# Designing a minibinder against a pyridoxamine 5'-phosphate oxidase family protein

The target was a pyridoxamine 5'-phosphate oxidase family protein from an Acidimicrobiia bacterium.

Target sequence: MTWDDFVQGARQVSWLVFVGTSQPNGRPHVAPVAPGFTDHTIWFATRTGSRKFRNLSENPMVAFHWPVGGTEGPGELFARGRAKLHTALEDRQRLWSAGVLPYDLAGFFGSPETPDLAFVETAVEHASILGPDFQRRTYRP

Starting binder: MRERVLRAFMKSPGYKELARQMSLVLGLDYEETRRALKAFAEGEASEEAKRILEEYAEALAREMFSS

The predicted pose of the binder on its target:
């Protein structure tokens, strides 16, 4: 399975994905995000005060599971990887202009100068689709 | 402004997810919820309906960006 095949499946399933992160004490955290996709990469935006941001600043390991259950779909989608956090103004301005996310950032954050805006860049290490035929297709970079 | 967040969802495919979340939490029919959001976008929603929709959009945005 190619990266483009995975992205097509992910976009067909849902606008949202559930992101899993780890607290320093080992406590798991799960929250929804609306992901963007570039080459082998999953993007999302968050505020620097969020639990998921704080978790990723201590442990960059991250996982994503798409919602399950719809009238039609490619199956059950999962991805995992390692996050890089972008908080510097120059990085926020660049990523804002790049249009990597599937929504109008201005409606949610106002501007790239908003001081608690962060972009999360996940380098995907593994992704899979468990299809309706119960066969697992896998992507690895 | 509260209306800003709801309008941001309405400008993206996210309005469908907003409708789904609202229908699940409020126990409402999904298609009725979608029609209410469409009425808001067309300026036809009552002030009470508008307030409820805006509250819901802000709650979902908090989960997405602040949780």

All structures and effects on binding described here were computed, not measured.

## Step 1: Met64 to Ile

In the binder's fourth helix, Met64 lay against target Trp15, Leu16 and Pro32, its backbone hydrogen bonded to Lys52. With Ile there, predicted affinity was essentially unchanged. The branched side chain traded Pro32 for Val33 and kept the other contacts, suggesting that either hydrophobic shape suited this patch. The starting design remained the parent, the best design so far and the basis for further mutations.

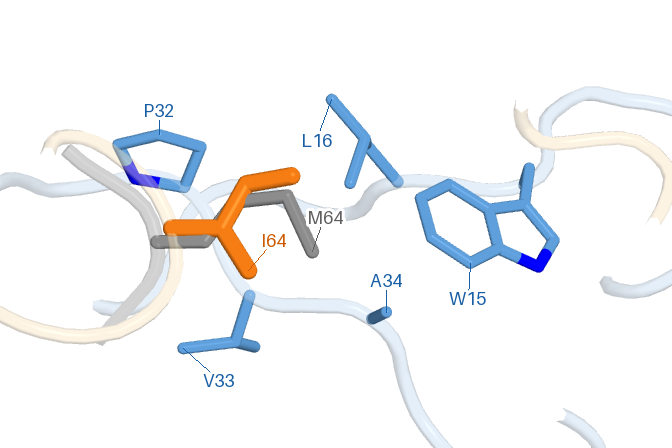
Met64 to Ile near target Trp15, Leu16, Pro32 and Val33, with the old side chain gray, the new one orange and target residues blue. Throughout, dashed lines are the polar contacts of just the one model drawn; the discussion ignores those that don't recur across predictions.

## Step 2: Phe9 to Glu, Pro13 to Gly, Ser67 to Asn

Phe9 and Pro13, in the first helix, both touched target Trp15, and Phe9 also met Phe108. The backbone of terminal Ser67 bonded to target Lys52. The variant was a far poorer predicted binder, with no reliable placement, and was dropped. Putting a charge against aromatic rings was a plausible cause, though the three mutations could not be separated.

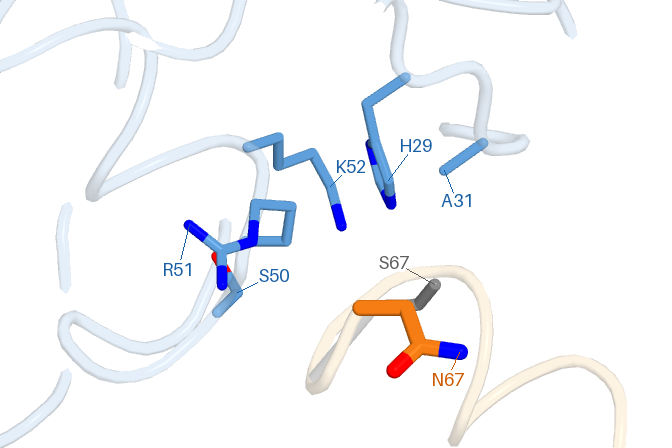
Ser67 to Asn, with target His29, Arg51 and Lys52.

## Step 3: Gly14 to Leu, Glu63 to Ala, Ser67 to Asp

Binder Gly14 grazed target Trp15 from a loop, Glu63 touched Pro32, and Ser67 bonded to Lys52. The prediction hardly moved, so the parent stayed. Leu14 reached target Trp15, Ala34 and Tyr103, while the backbones of Ala63 and Asp67 bonded to Lys52, the latter also to His29 and Arg51. However, binder Arg4 lost Gly107 and Phe9 lost Trp15, perhaps cancelling those additions.

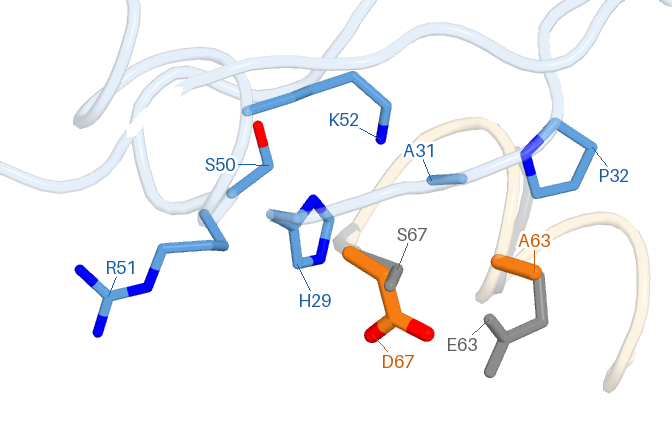
Ser67 to Asp and Glu63 to Ala, with target His29, Pro32, Arg51 and Lys52.

## Step 4: Gln21 to Val, Met64 to Ile

Gln21, in the second helix, only brushed target Leu16, while Met64 covered Trp15, Leu16 and Pro32. This pair came out ahead in the prediction and became the parent. Ile64 met target Leu16, Pro32 and Val33, and binder Ala8 and Lys11 gained contact with Asp104. Since Ile64 alone had been neutral, the gain probably involved Val21, alone or in combination, although it had no consistent target contact.

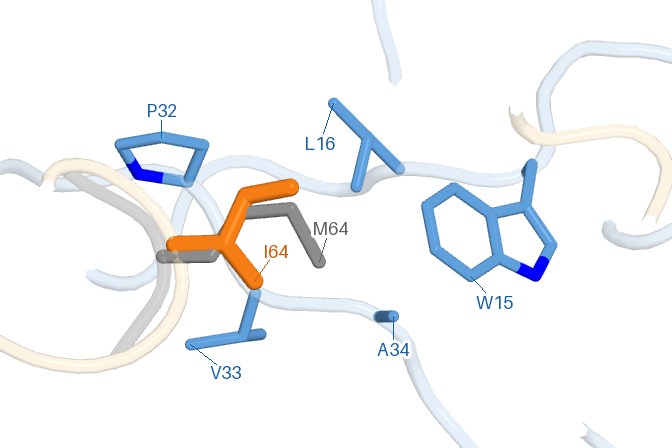
Met64 to Ile, with target Trp15, Leu16, Pro32 and Val33.

## Step 5: Asp29 to Pro

Asp29 sat in a binder loop and made no lasting contact with the target. Predicted affinity rose with Pro, which was carried forward. The interface offered no explanation, since Pro29 also stayed clear of the target. Proline restricts backbone rotation and may have steadied the loop.

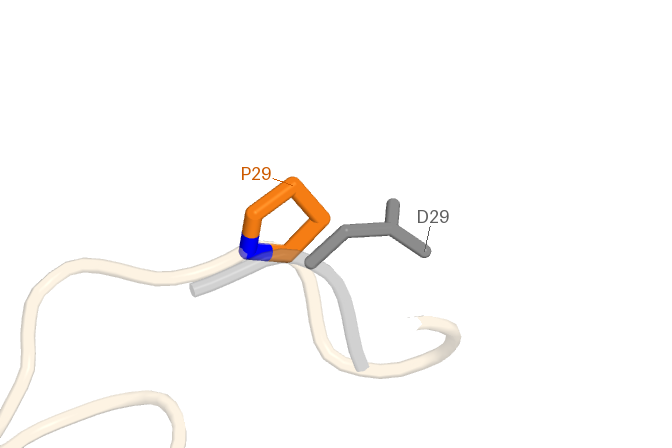
Asp29 to Pro, with no target residue close enough to draw.

## Step 6: Phe9 to Leu, Glu17 to Tyr, Ser66 to Thr

Binder Phe9 contacted target Trp15 and Phe108. Glu17, in the second helix, bonded to Ser14 and touched Leu16, while Ser66 skirted Arg47 and Ser50 through Lys52. A large predicted loss followed, leaving no trustworthy model of the complex, and the parent was kept. Losing the Phe9 ring or the Glu17 hydrogen bond could have mattered, as could branching at position 66.

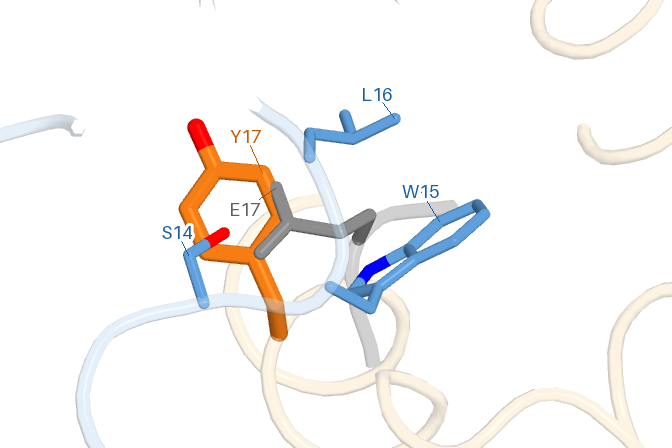
Glu17 to Tyr, with target Ser14, Trp15 and Leu16.

## Step 7: Phe65 to Leu

Binder Phe65 nestled among target Ala45, Tyr103, Phe108 and Phe109, with backbone hydrogen bonds to Thr46 and Arg47. Predicted affinity fell sharply with Leu, and the mutation was discarded. The binder could no longer be positioned with confidence. Leucine is hydrophobic too, so this aromatic pocket apparently needed the size or flat face of a ring.

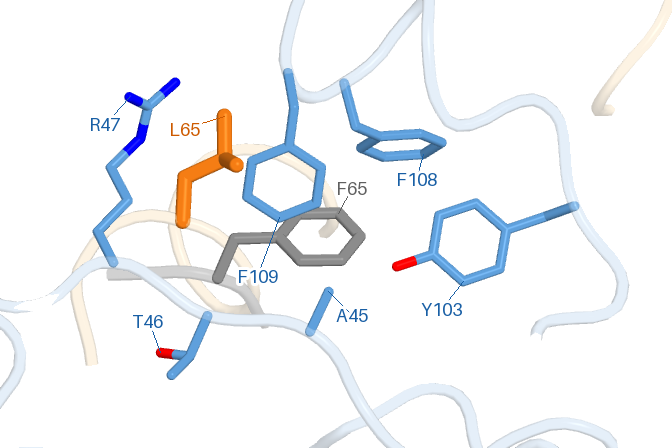
Phe65 to Leu, with target Ala45, Tyr103, Phe108 and Phe109.

## Step 8: Arg4 to Lys, Glu17 to Tyr, Ser66 to Leu

Arg4, in the first helix, bonded to the backbone of target Gly107. Glu17 engaged Ser14 and Leu16, and Ser66 lay lightly beside Arg47 and Ser50 through Lys52. The variant came out far behind in the prediction, its placement uncertain, and was set aside. It shared Tyr17 and a larger residue 66 with step 6, making both suspects without isolating either.

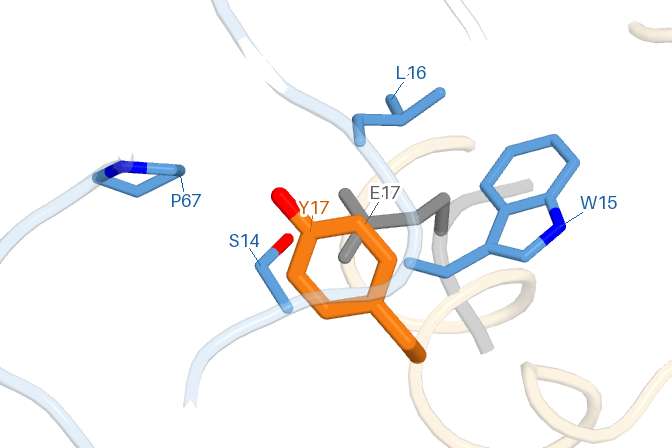
Glu17 to Tyr, with target Ser14, Trp15, Leu16 and Pro67.

## Step 9: Arg4 to His, Ala8 to Tyr, Glu63 to Asp

Binder Arg4 bonded to target Gly107, Ala8 fitted against Asp104, Gly107 and Phe108, and Glu63 grazed Pro32 and Lys52. Together the mutations were expected to hurt greatly, so the parent stood. No dependable bound arrangement emerged. Tyrosine may have been too bulky for the space alanine occupied, although the other mutations could have contributed.

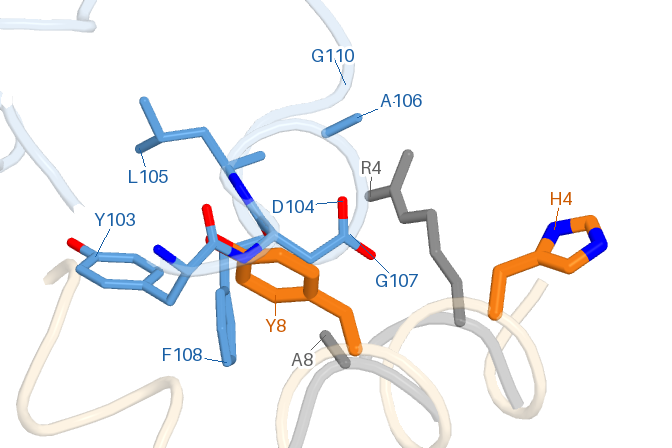
Ala8 to Tyr and Arg4 to His, laid onto the parent's pose near target Asp104, Gly107 and Phe108.

## Step 10: Pro13 to Ile

Pro13 rested on target Trp15 at the end of the first helix. Ile brought a predicted gain and joined the parent. It still touched Trp15, but binder Ser12, Glu17 and Arg20 now bonded to the backbones of target Asp104, Trp15 and Val13, respectively. Glu17 gave up Ser14 and Leu16, and Lys11 lost a salt bridge with Asp104. Removing proline's constraint may have let this segment settle more favorably.

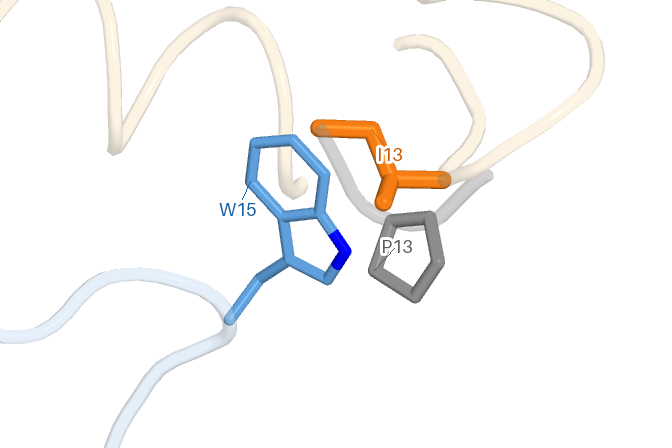
Pro13 to Ile beside target Trp15.

## Step 11: Leu6 to Val, Leu18 to Ala, Glu54 to Gln

These residues lay in the binder's first, second and fourth helices, none in steady contact with the target. The variant was a better predicted binder and became the parent. The new residues also stayed off the interface, but binder Val21 gained target Trp15 and Leu24 gained Phe18. Repacking within the binder may have shifted the second helix, though no single mutation could be credited.

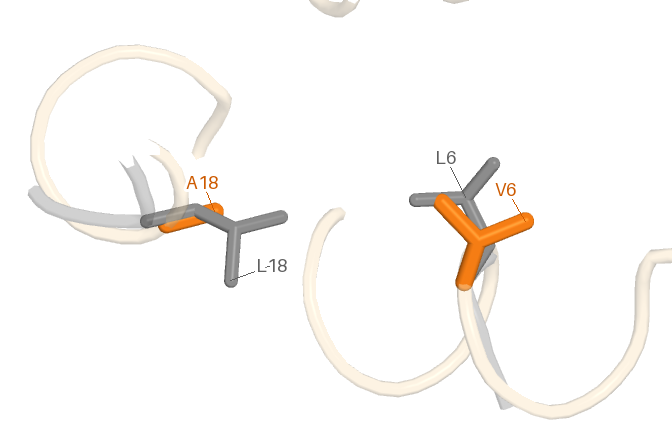
Leu6 to Val and Leu18 to Ala, with no target residue close enough to draw.

## Step 12: Val25 to Thr

Val25, in the second helix, leaned on target Pro32. Thr left predicted affinity about level and was not adopted. Similar in shape but more polar, it only skimmed Leu16 and Pro32, suggesting that close contact here contributed little.

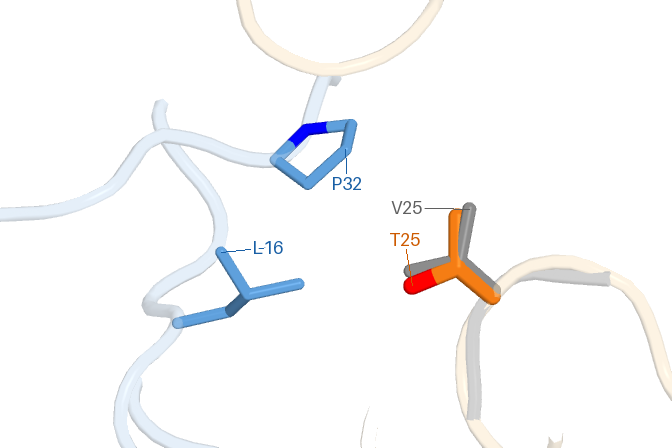
Val25 to Thr, with target Leu16 and Pro32.

## Step 13: Ile13 to Pro, Val21 to Leu

Binder Ile13 touched target Trp15, and Val21 touched both Trp15 and Leu16. The pair produced a large predicted loss and was dropped. Pro13 retained Trp15, but Leu21 had no stable contact. Binder Ser12 lost its bond to Asp104, and Leu24 left Phe18 and Pro67. Restoring proline probably undid the gain of step 10, and leucine may have fitted less well than compact valine.

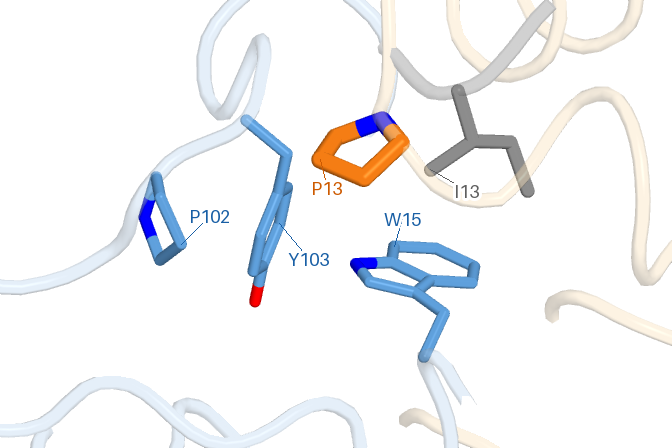
Ile13 to Pro, with target Trp15, Pro102 and Tyr103.

## Step 14: Ile13 to Pro, Val21 to Asn, Ile64 to Met

Binder Ile13 and Val21 shared target Trp15, while Val21 and Ile64 shared Leu16, with Ile64 also reaching Val33. Predicted affinity dropped steeply, and the parent was retained. Met64 met Trp15, Leu16 and Ala34, but Asn21 did not hold the target, and binder Phe9, Lys11 and Ser12 lost Phe108, Asp104 and Tyr103, respectively. Met and Ile had been interchangeable in step 1, so positions 13 and 21 were the likelier causes.

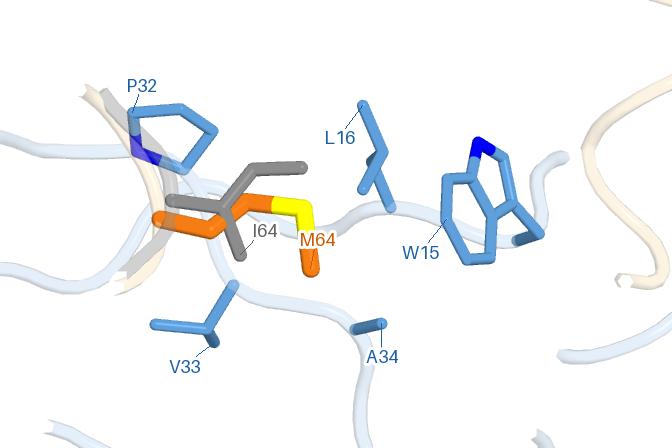
Ile64 to Met, with target Trp15, Leu16, Val33 and Ala34.

## Step 15: Val21 to Arg

Binder Val21 sat against target Trp15 and Leu16. Arg made a much poorer predicted binder and was not kept. It bonded to Ser14 and still touched Leu16, but both it and binder Glu17 lost Trp15, and Leu24 lost Phe18. The long, charged side chain probably disturbed the seating of the second helix, at a cost one hydrogen bond could not repay.

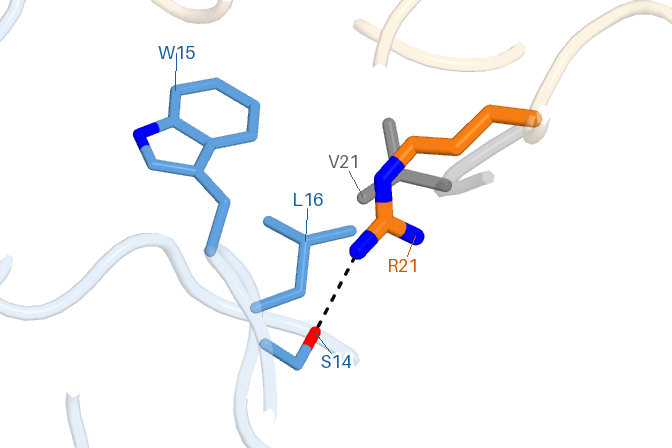
Val21 to Arg, with target Ser14, Trp15 and Leu16.

## Step 16: Ile64 to Val

Binder Ile64 contacted target Leu16 and Val33, with a backbone bond to Lys52. Val made no appreciable difference in the prediction, leaving the parent in place. It preserved all those interactions, although binder Val21 lost Trp15 and Phe65 lost Ala45. The site again seemed tolerant of different hydrophobic shapes.

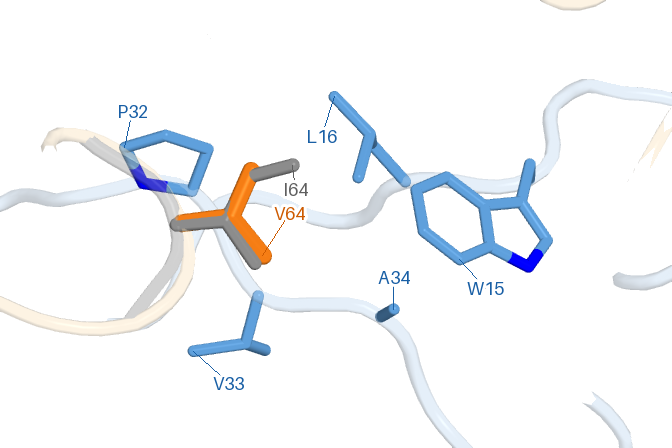
Ile64 to Val, with target Leu16, Pro32 and Val33.

## The best design and what the target favored

The best design came from step 11. It carried Val6, Ile13, Ala18, Val21, Pro29, Gln54 and Ile64, had a confidently modelled interface, and was a far better predicted binder than the start.

Final binder: MRERVVRAFMKSIGYKEAARVMSLVLGLPYEETRRALKAFAEGEASEEAKRILQEYAEALAREIFSS

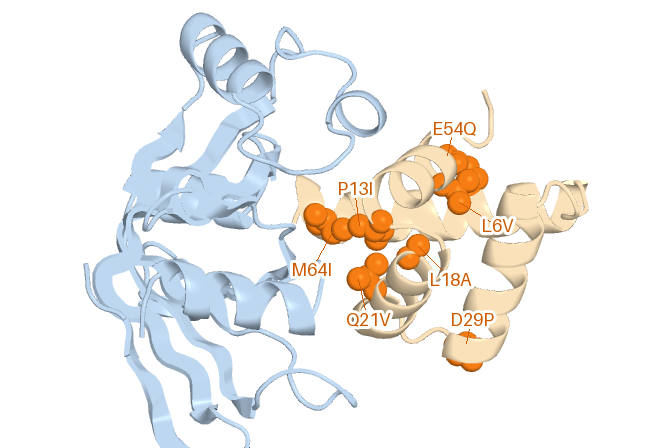
The final complex, with the target pale blue, the binder pale orange and mutated side chains as orange spheres.

The predictions favored an aromatic anchor, binder Phe65, among target Tyr103, Phe108 and Phe109, with backbone bonds to Thr46 and Arg47. Binder Val5, Ala8 and Phe9 also covered Phe108, while Lys11 formed a salt bridge with Asp104 and Ser12 bonded to its backbone.

Around target Trp15 and Leu16, the predictions favored branched hydrophobic residues, Ile13 and Val21, with Glu17 bonding to the Trp15 backbone. Binder Leu24 extended this surface to Phe18 and Pro67. Position 64 accepted Met, Ile or Val, and position 25 accepted Val or Thr. Away from the interface, Pro29 was expected to help, as was the combination of Val6, Ala18 and Gln54.

The clearest things to avoid were Leu65, Arg21 and Pro13. Replacing Arg4 or Phe9, enlarging Ala8 or Ser66, and introducing Tyr17, Leu21 or Asn21 all accompanied large predicted losses, but only in combinations, so their individual costs remained uncertain.